# A minibinder along the strands of Hcp

The starting design is a 77-residue minibinder that lays its third strand alongside a strand of Hcp, the type VI secretion system tube protein from Planctomycetota. All structures and binding effects here come from computation, not from bench measurements.

Target sequence: MSAFYVTITNSRGQQIKGDVEQEGREETIRGYAFSNRTTIPRHKDTGQPTGNRTHHPIVFSKHVDLSSPLLWEAMTRGETLQKVQFDFYMINKNGENERIYSITLEDAIIVEMQSEKADTAQATGTQAEDMREQLHFTYRTITWEHHGSTHTTSDSWDKS

Starting binder: GRQTATVFFPFGNTIRLELDDDELTVDWIFEEDGDDDDEFFFAPPPDIELRESDDPVEVELRFFPGVTLRFIFYNSQ

Predicted complex (target, then binder):
């Protein structure tokens, strides 16, 4: 199963710890969904761009875990997080988890956090305890890197 | 006015374009799908170019050197 894990460093350089127990990625935050939206204003009569593109906040979903109250506090205080790193893993041909792609945000701010209960209103075992939350990050710098053995890409997507 | 195009990559990576009268929106989306295995193509967020045109509107997505997708949107008549 492909998954990604998030490492968040607060304004003081300390990790905001999650509850991942997998060897090699202990105390990270497990992510379930990630999205990035870009909009470009245009003139409807000419199709021509009318302004600069907008890079909307990064949106990612996680389950509620040990990091949740700390992230909520960071949002309410407007704290600038030094780094938010998303690491995407695949199982390689040897059955080992391998990091294939990373996205790193620098000087990130949580601008929205929304809690969602799992879609099981009646509690049934562990599913009643699996609540999700969605976080929205603005950032000053975004960088992406491909770690795979077969393909290489640029070190930063903010370059041409 | 509203036109859409969607590209599905294997393993949960999706790019969706929406073209409205005043705005082009490009969403890059990853969701864990539970199906896994090899043959994974993970597309980074692309560079986006909106060509200056009245008809058709042309959107170019450049992922990395040598990989480009083009979308052509015709104005409705």
């Amino acid at each position: 199963m492909s998954a990604f894990y998030v490492t968040i460093t607060n304004s003081r350089g300390q990790q905001i710890k999650g509850d991942v127990e997998q060897e090699g990625r202990e105390e990270t935050i497990r992510g379930y969904a990630f999205s990035n939206r870009t909009t470009i204003p245009r003139h409807k009569d000419t199709g021509q761009p009318t302004g600069n593109r907008t890079h909307h906040p990064i949106v990612f979903s996680k389950h509620v875990d040990l990091s949740s109250p700390l992230l909520w506090e960071a949002m309410t205080r407007g704290e600038t997080l030094q780094k938010v790193q998303f690491d995407f893993y695949m199982i390689n041909k040897n059955g080992e988890n391998e990091r294939i792609y990373s996205i790193t945000l620098e000087d990130a701010i949580i601008v929205e956090m929304q809690s969602e209960k799992a879609d099981t209103a009646q509690a049934t075992g562990t599913q009643a305890e699996d609540m999700r939350e969605q976080l929205h990050f603005t950032y000053r710098t975004i960088t992406w890197e491909h770690h795979g053995s077969t393909h290489t890409t640029s070190d930063s997507w903010d370059k041409s | 006015g509203r036109q859409t195009a969607t590209v599905f990559f294997p393993f949960g990576n999706t790019i969706r374009l929406e073209l409205d009268d005043d705005e082009l929106t490009v969403d890059w989306i990853f969701e864990e799908d539970g199906d896994d295995d090899d043959e994974f193509f993970f597309a980074p967020p692309p560079d986006i170019e909106l060509r200056e045109s009245d008809d058709p509107v042309e959107v170019e997505l450049r992922f990395f050197p040598g990989v480009t997708l083009r979308f052509i949107f015709y104005n409705s008549q």

Binder Leu24, Val26, Trp28 and Phe30 form backbone hydrogen bonds with Hcp Ile40, Thr38, Asn36 and Phe34, respectively. At one end of this ladder, a binder turn meets Hcp Arg42 and Lys44. At the other, binder loops reach Hcp's N-terminus and the surface around its Met90 and Tyr101. Each round mutates the parent sequence, meaning the best design so far.

## The paired strand and its flanks

Round 1 tries Asp38→Thr/Glu52→Arg, both in binder loops. Asp38 has no stable partner, while Glu52 rests against Hcp Gln48. In the prediction, the pair seems not to matter for binding, and the parent sequence stays. Thr38 grazes Hcp Ser2, and Arg52 loses touch with the target. New contacts may offset that loss: binder Asp21 forms a salt bridge with Hcp Lys44, and binder Ser53 meets Hcp Arg42 and Gly47.

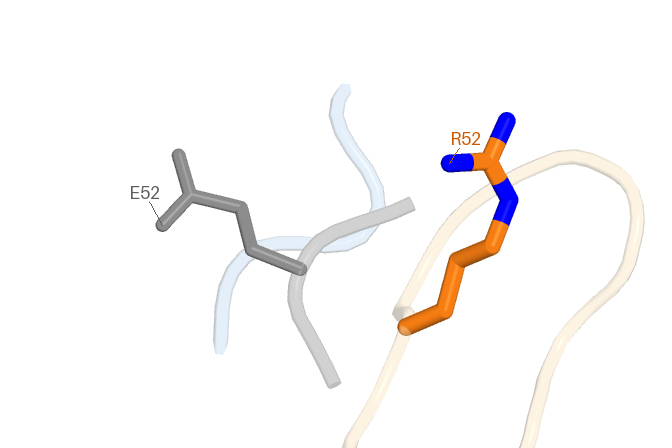
Glu52→Arg, with the old binder overlaid on the new pose, the old side chain gray and the new orange; target residues, blue elsewhere, are too distant to draw. In every panel, a dashed line is a polar contact in that particular model; the text counts only contacts that most of the models share.

Round 2 makes Ile29→Thr/Asp47→Glu. Ile29, on the paired strand, brushes Hcp Phe34 and Ser35; Asp47, on the fourth strand, makes no lasting contact. When these enter the parent sequence, predicted binding is essentially unchanged, and neither is kept. Thr29 settles against Hcp Ser35 and Glu47 remains free, so isoleucine's hydrophobic bulk probably contributes little here.

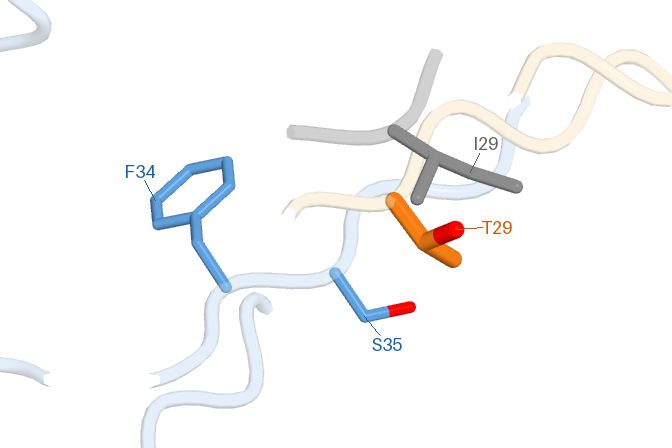
Ile29→Thr beside Hcp Phe34 and Ser35.

Round 3 revisits that lightly engaged isoleucine with Ile29→Val/Gly34→Asp, the glycine lying in a loop that skims Hcp Met1. This variant is predicted to bind about as well as the parent sequence and is set aside. Both new residues keep the same glancing contacts, which suggests tolerant positions.

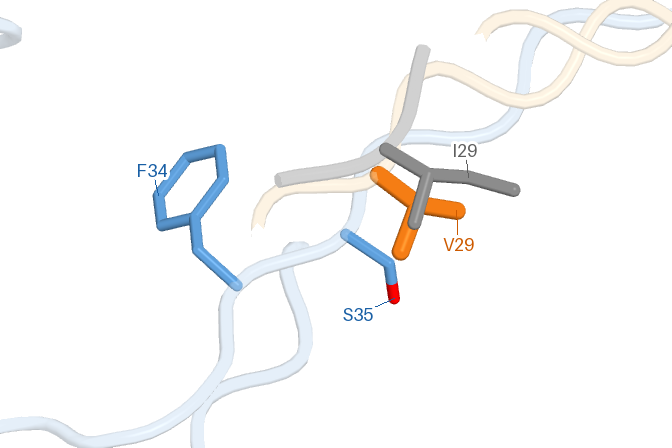
Ile29→Val beside Hcp Phe34 and Ser35.

Round 4 puts Ile48→Asp/Leu50→Lys into the fourth strand. Ile48 lies against Hcp Thr38 and Ile40, its backbone bonded to Hcp Arg53, and Leu50 covers Hcp Pro49. The variant's computed affinity is lower, so it is dropped. It cannot be placed reliably on the target. Charges are plausibly unwelcome on this largely nonpolar patch, though either mutation could be responsible.

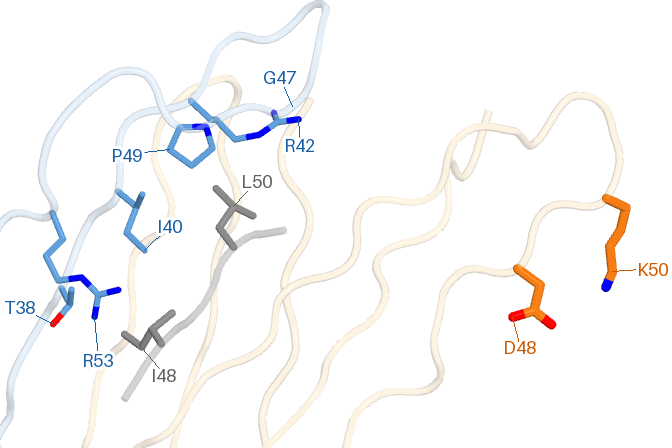
Ile48→Asp/Leu50→Lys overlaid on the earlier pose, near Hcp Thr38, Ile40, Pro49 and Arg53.

Round 5 changes the start of the paired strand with Glu23→Trp/Leu24→Gln. Glu23 leans on Hcp Thr39, and Leu24 both packs and pairs with Hcp Ile40. With these in place, predicted binding falls, and the parent sequence stands. The pose is too uncertain to read contacts from. Polar glutamine may be a poor partner for Hcp Ile40, but the bulky tryptophan could also contribute.

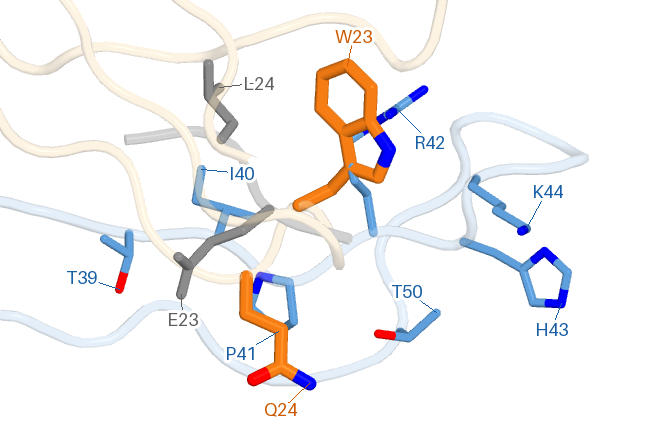
Glu23→Trp/Leu24→Gln overlaid on the earlier pose, near Hcp Thr39, Ile40, Pro41 and Arg42.

## The outer loops and the Arg42 turn

Round 6 replaces prolines, Pro46→Val/Pro65→Asn, in the fourth strand and a later loop. Neither holds a steady contact with Hcp. The change seems to help modelled binding and becomes the parent sequence. The new residues make no steady contact either, but binder Phe41 now meets Hcp Tyr101, and binder Asp21 and Asp47 form salt bridges with Hcp Lys44 and Arg53, respectively. Lifting proline's backbone restrictions may let other residues settle.

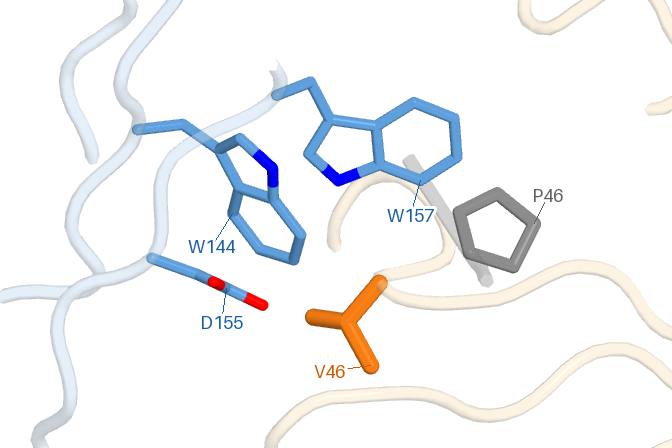
Pro46→Val with Hcp Trp144, Asp155 and Trp157.

Round 7 tries Glu23→Tyr/Val46→Gln. Glu23 now only skims Hcp Thr39 through Arg42, and Val46 has no partner. Introducing them leaves expected binding essentially unchanged, so neither goes forward. Tyr23 lies against Hcp Pro41, and Gln46 brushes Hcp His151 and Thr153. Position 23 apparently accepts a ring, which points toward Leu24→Gln as the trouble in round 5.

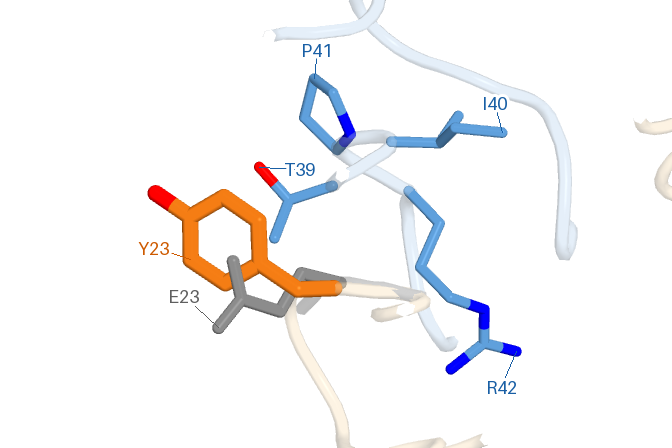
Glu23→Tyr beside Hcp Thr39, Ile40, Pro41 and Arg42.

Round 8 combines Asp22→Asn/Glu31→Met/Glu39→Met/Phe41→Tyr. Asp22, in the turn, pairs its backbone with Hcp Arg42, and strand residue Glu31 grazes Hcp Tyr32 and Ala33. In the following loop, Glu39 is free and Phe41 sits on Hcp Met90, Ile100 and Tyr101. The upshot is about the same predicted binding, and the parent sequence stays. Asn22 and Met31 preserve the old contacts. Met39 gains Hcp Ile100, while Tyr41 disengages and binder Phe11 leaves Hcp Met90, so gains and losses may cancel.

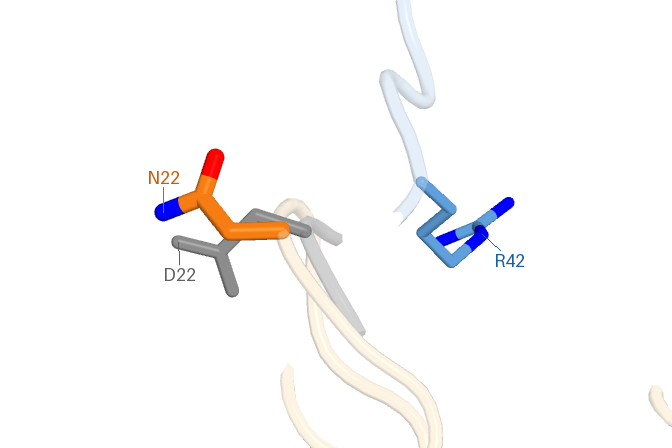
Asp22→Asn beside Hcp Arg42.

Round 9 makes the loop mutations Gly34→Asp/Phe64→Met. Gly34 skims Hcp Met1, and Phe64 rests on Hcp Trp144, Glu145, His146 and Thr153. Computed affinity appears about the same, and the variant is not kept. Asp34 still skims Hcp Met1. Met64 covers much the same patch and adds a backbone hydrogen bond to Hcp His151, so this flexible hydrophobic residue seems to stand in for the ring.

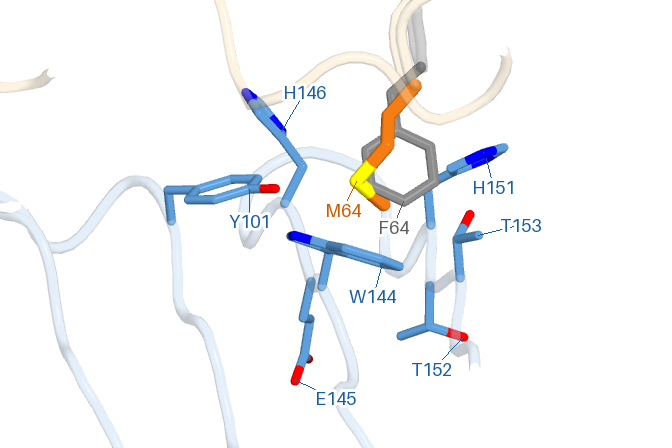
Phe64→Met among Hcp Trp144, Glu145, His146, His151 and Thr152.

## The Met90 surface and the N-terminus

Round 10 introduces Asp20→Thr/Asp38→Pro. Asp20, on the second strand, bonds through its backbone to Hcp Arg42; loop residue Asp38 is unengaged. With both in place, predicted binding rises, and they are carried forward. Thr20 keeps that bond, binder Asp21 loses its own to the same arginine, and Pro38 nestles against Hcp Met90. Proline may stiffen the loop while offering a nonpolar surface, though its share cannot be separated from that of Thr20.

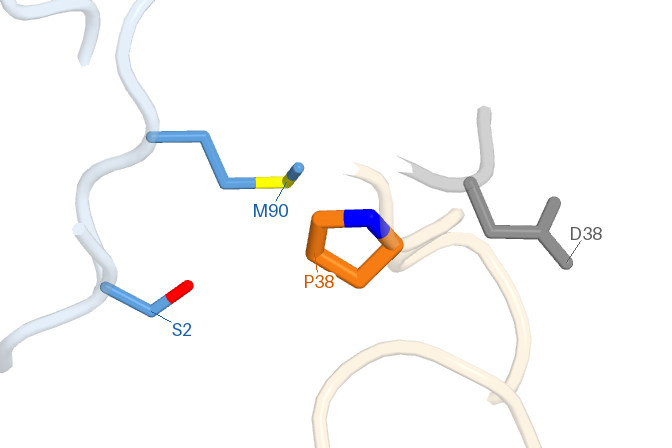
Asp38→Pro with Hcp Ser2 and Met90.

Round 11 alters the same long loop with Asp33→Thr/Ala43→Gly. Asp33 brushes Hcp Met1, and Ala43 sits against Hcp Tyr101. The pair seems to help computed binding and joins the parent sequence. Thr33 hydrogen-bonds to Hcp Ser2 through backbone and side chain, while Gly43 only grazes Hcp Tyr101. Binder Asp36 now reaches Hcp Ser2 and Met90, and binder Pro38 adds Hcp Ile100. Either mutation may help seat the loop.

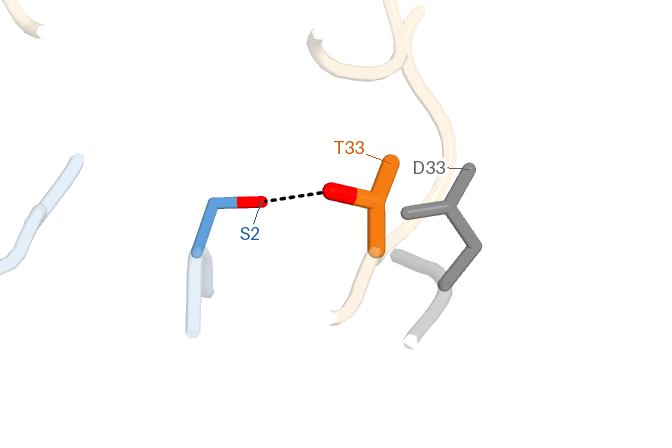
Asp33→Thr beside Hcp Ser2.

Round 12 makes Glu39→Asp alone, shortening a loop side chain that now forms a salt bridge with Hcp Lys93. When it enters the parent sequence, modelled binding hardly changes, and glutamate stays. Asp39 loses the bridge, and binder Thr33 retains only its backbone pairing with Hcp Ser2. Those lost interactions probably add little.

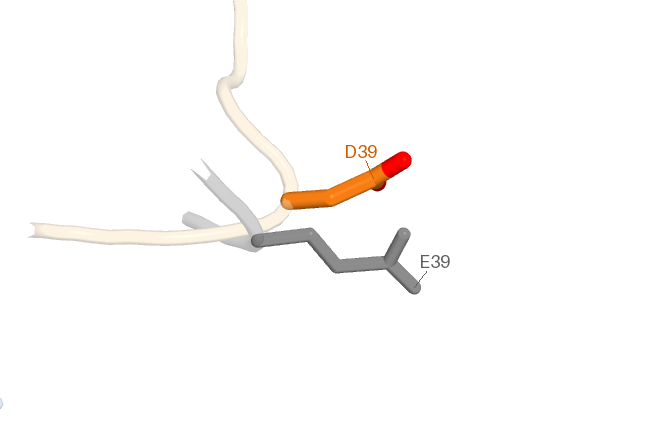
Glu39→Asp, with the old binder overlaid on the new pose and no Hcp residue near enough to draw.

## The Ile40 patch

Round 13 tries Leu24→Tyr/Thr33→Gln, replacing the strand residue on Hcp Ile40 and the loop residue bonded to Hcp Ser2. Here the prediction is far worse binding, and the variant is discarded. Tyr24 keeps its contacts with Hcp Ile40 and adds Hcp Arg42, but binder Asp21 loses its backbone bond and salt bridge to Hcp Lys44. Gln33 lets go, and binder Pro38 leaves Hcp Ile100. The larger ring may displace the turn while glutamine loosens the loop, disturbing both ends of the ladder.

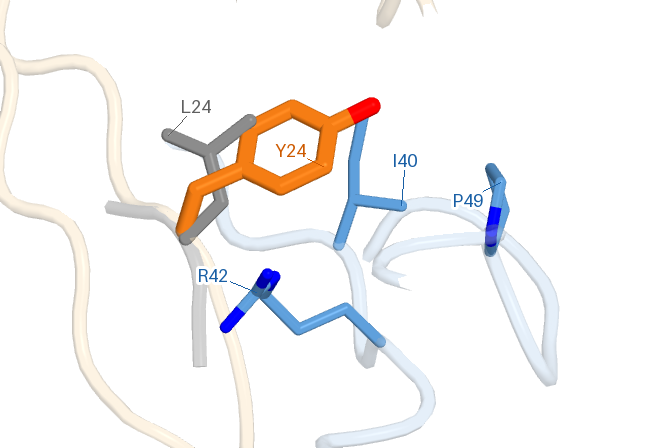
Leu24→Tyr among Hcp Ile40, Arg42 and Pro49.

Round 14 makes Leu24→Gln/Val26→Thr, at strand positions paired with Hcp Ile40 and Thr38. Expected affinity is far lower than that of the parent sequence, which stays. No dependable pose emerges. Both replacements could still make backbone bonds, so lost hydrophobic character is the likelier cause. Every variant lacking Leu24 fares worse, although none changes it alone.

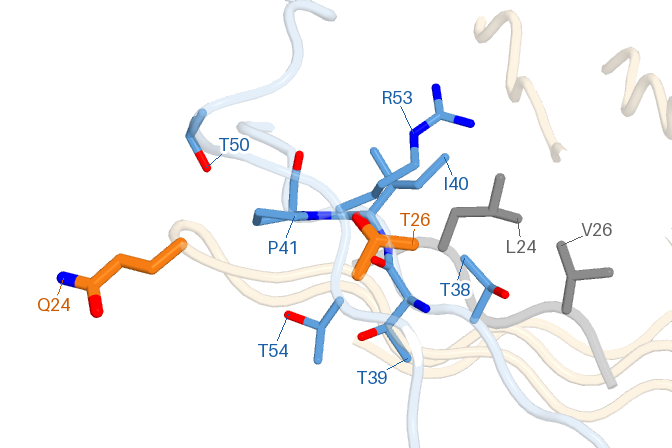
Leu24→Gln/Val26→Thr overlaid on the earlier pose, near Hcp Thr38, Thr39, Ile40 and Arg53.

## The rim, from His146 to Arg30

Round 15 makes Phe64→Ala, where the loop's ring now lies on Hcp Tyr101 and His146. With alanine in place, predicted binding rises, and the mutation is kept. Ala64 still touches Hcp Tyr101, while Hcp His146 gains a hydrogen bond from the backbone of binder Phe41 and packing from binder Asn65. A small residue probably lets these approach, as the bulkier methionine of round 9 may not.

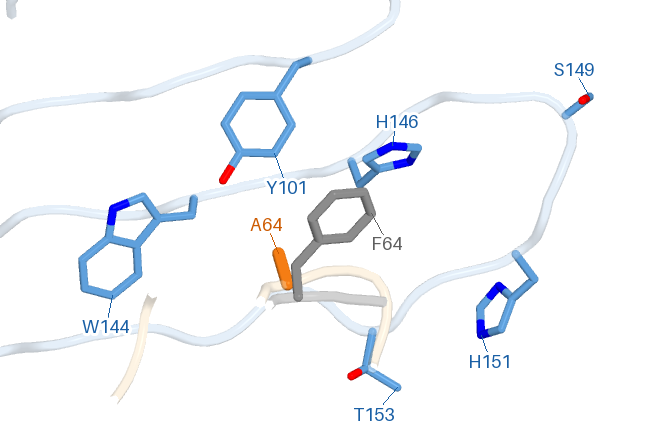
Phe64→Ala with Hcp Tyr101, Trp144 and His146.

Round 16 combines Phe8→Asp/Phe9→Leu/Phe11→Val/Gly34→Asp. Phe8 and Phe9, on the first strand, have no stable target contact; loop residues Phe11 and Gly34 graze Hcp Ser2 and Met1, respectively. The set seems to help modelled binding and becomes the parent sequence. Val11 packs against Hcp Met90 and binder Pro44 gains Hcp Asn36, while binder Asp36 slips off Hcp Ser2. Asp8 and Leu9 stay unengaged, and Asp34 still grazes Hcp Met1. Valine's nonpolar contact is a plausible contributor, but no variant isolates it.

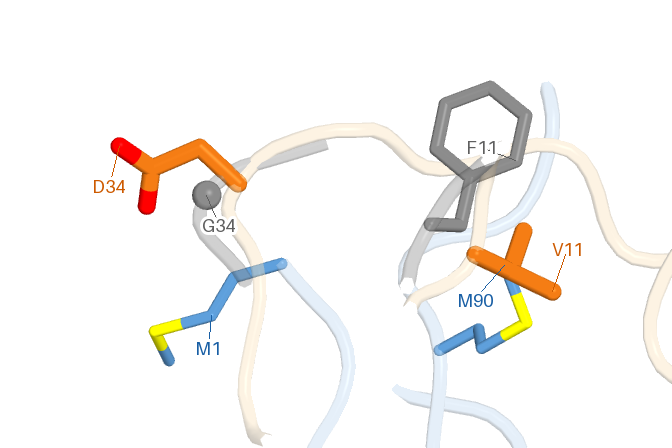
Phe11→Val/Gly34→Asp with Hcp Met1 and Met90.

Round 17 tries Glu32→Arg/Glu52→Gln, both in loops. Glu32 forms a salt bridge with Hcp Arg30 and pairs and packs with Hcp Tyr32; Glu52 rests on Hcp Gly47 and Gln48. Introducing them weakens predicted binding, and neither is kept. Arg32 retains Hcp Tyr32 and touches Hcp Met1, but brings a positive charge close to Hcp Arg30. Gln52 shifts to Hcp Thr46 and Gly47. Repulsion replacing a salt bridge is the likely cost, since position 52 tolerates change in round 1.

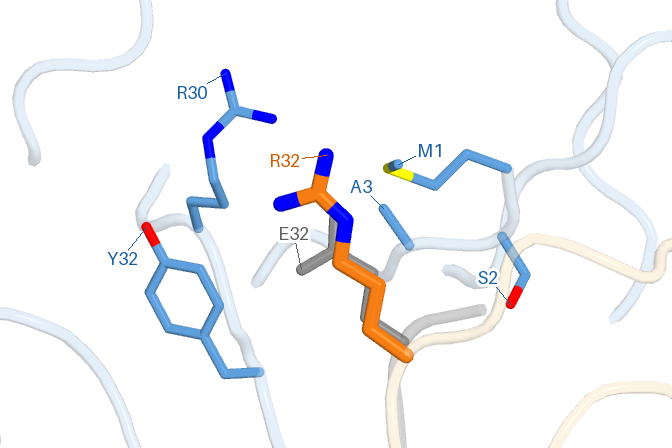
Glu32→Arg near Hcp Met1, Arg30 and Tyr32.

## The whole interface

The best design is that of round 16, predicted to bind far better than the start. It carries Phe8→Asp/Phe9→Leu/Phe11→Val/Asp20→Thr/Asp33→Thr/Gly34→Asp/Asp38→Pro/Ala43→Gly/Pro46→Val/Phe64→Ala/Pro65→Asn.

Final binder: GRQTATVDLPVGNTIRLELTDDELTVDWIFEETDDDDPEFFFGPPVDIELRESDDPVEVELRFANGVTLRFIFYNSQ

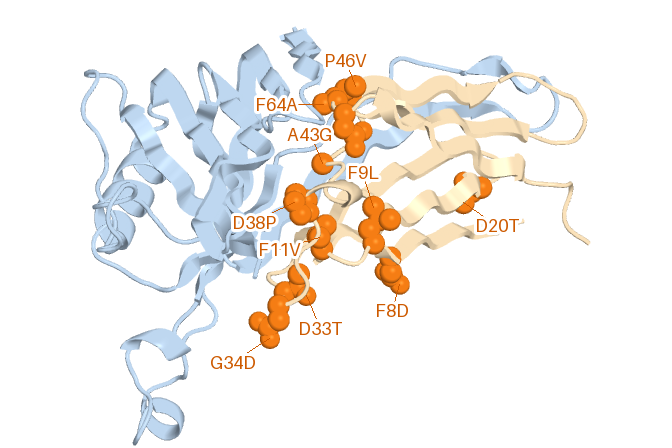
The final complex, with Hcp pale blue, the binder pale orange and side chains that differ from the start as orange spheres.

The predictions favor a binder whose backbone pairs along Hcp from Tyr32 to Lys44. They favor keeping aliphatic residues at binder positions 24, 26, 48 and 50, around Hcp Thr38 to Arg42, and an acid at binder position 32 facing Hcp Arg30. Binder Trp28 and Phe30 cover Hcp Phe34 and Phe88, and binder Asp27 bridges to Hcp Arg37, though none of these is varied.

The predicted gains lie outside the paired strand. The clearest is a small residue at binder position 64, beside Hcp Tyr101 and His146. Combined mutations also support compact nonpolar residues at binder positions 11 and 38 against Hcp Met90, threonine at 33 beside Hcp Ser2, and replacing the prolines at 46 and 65. Binder positions 23, 29, 39 and 52 look tolerant. The changes to avoid in the binder, on these predictions, are polar or oversized residues at 24, especially alongside threonine at 26 or glutamine at 33, charges at 48 and 50, and a positive charge at 32.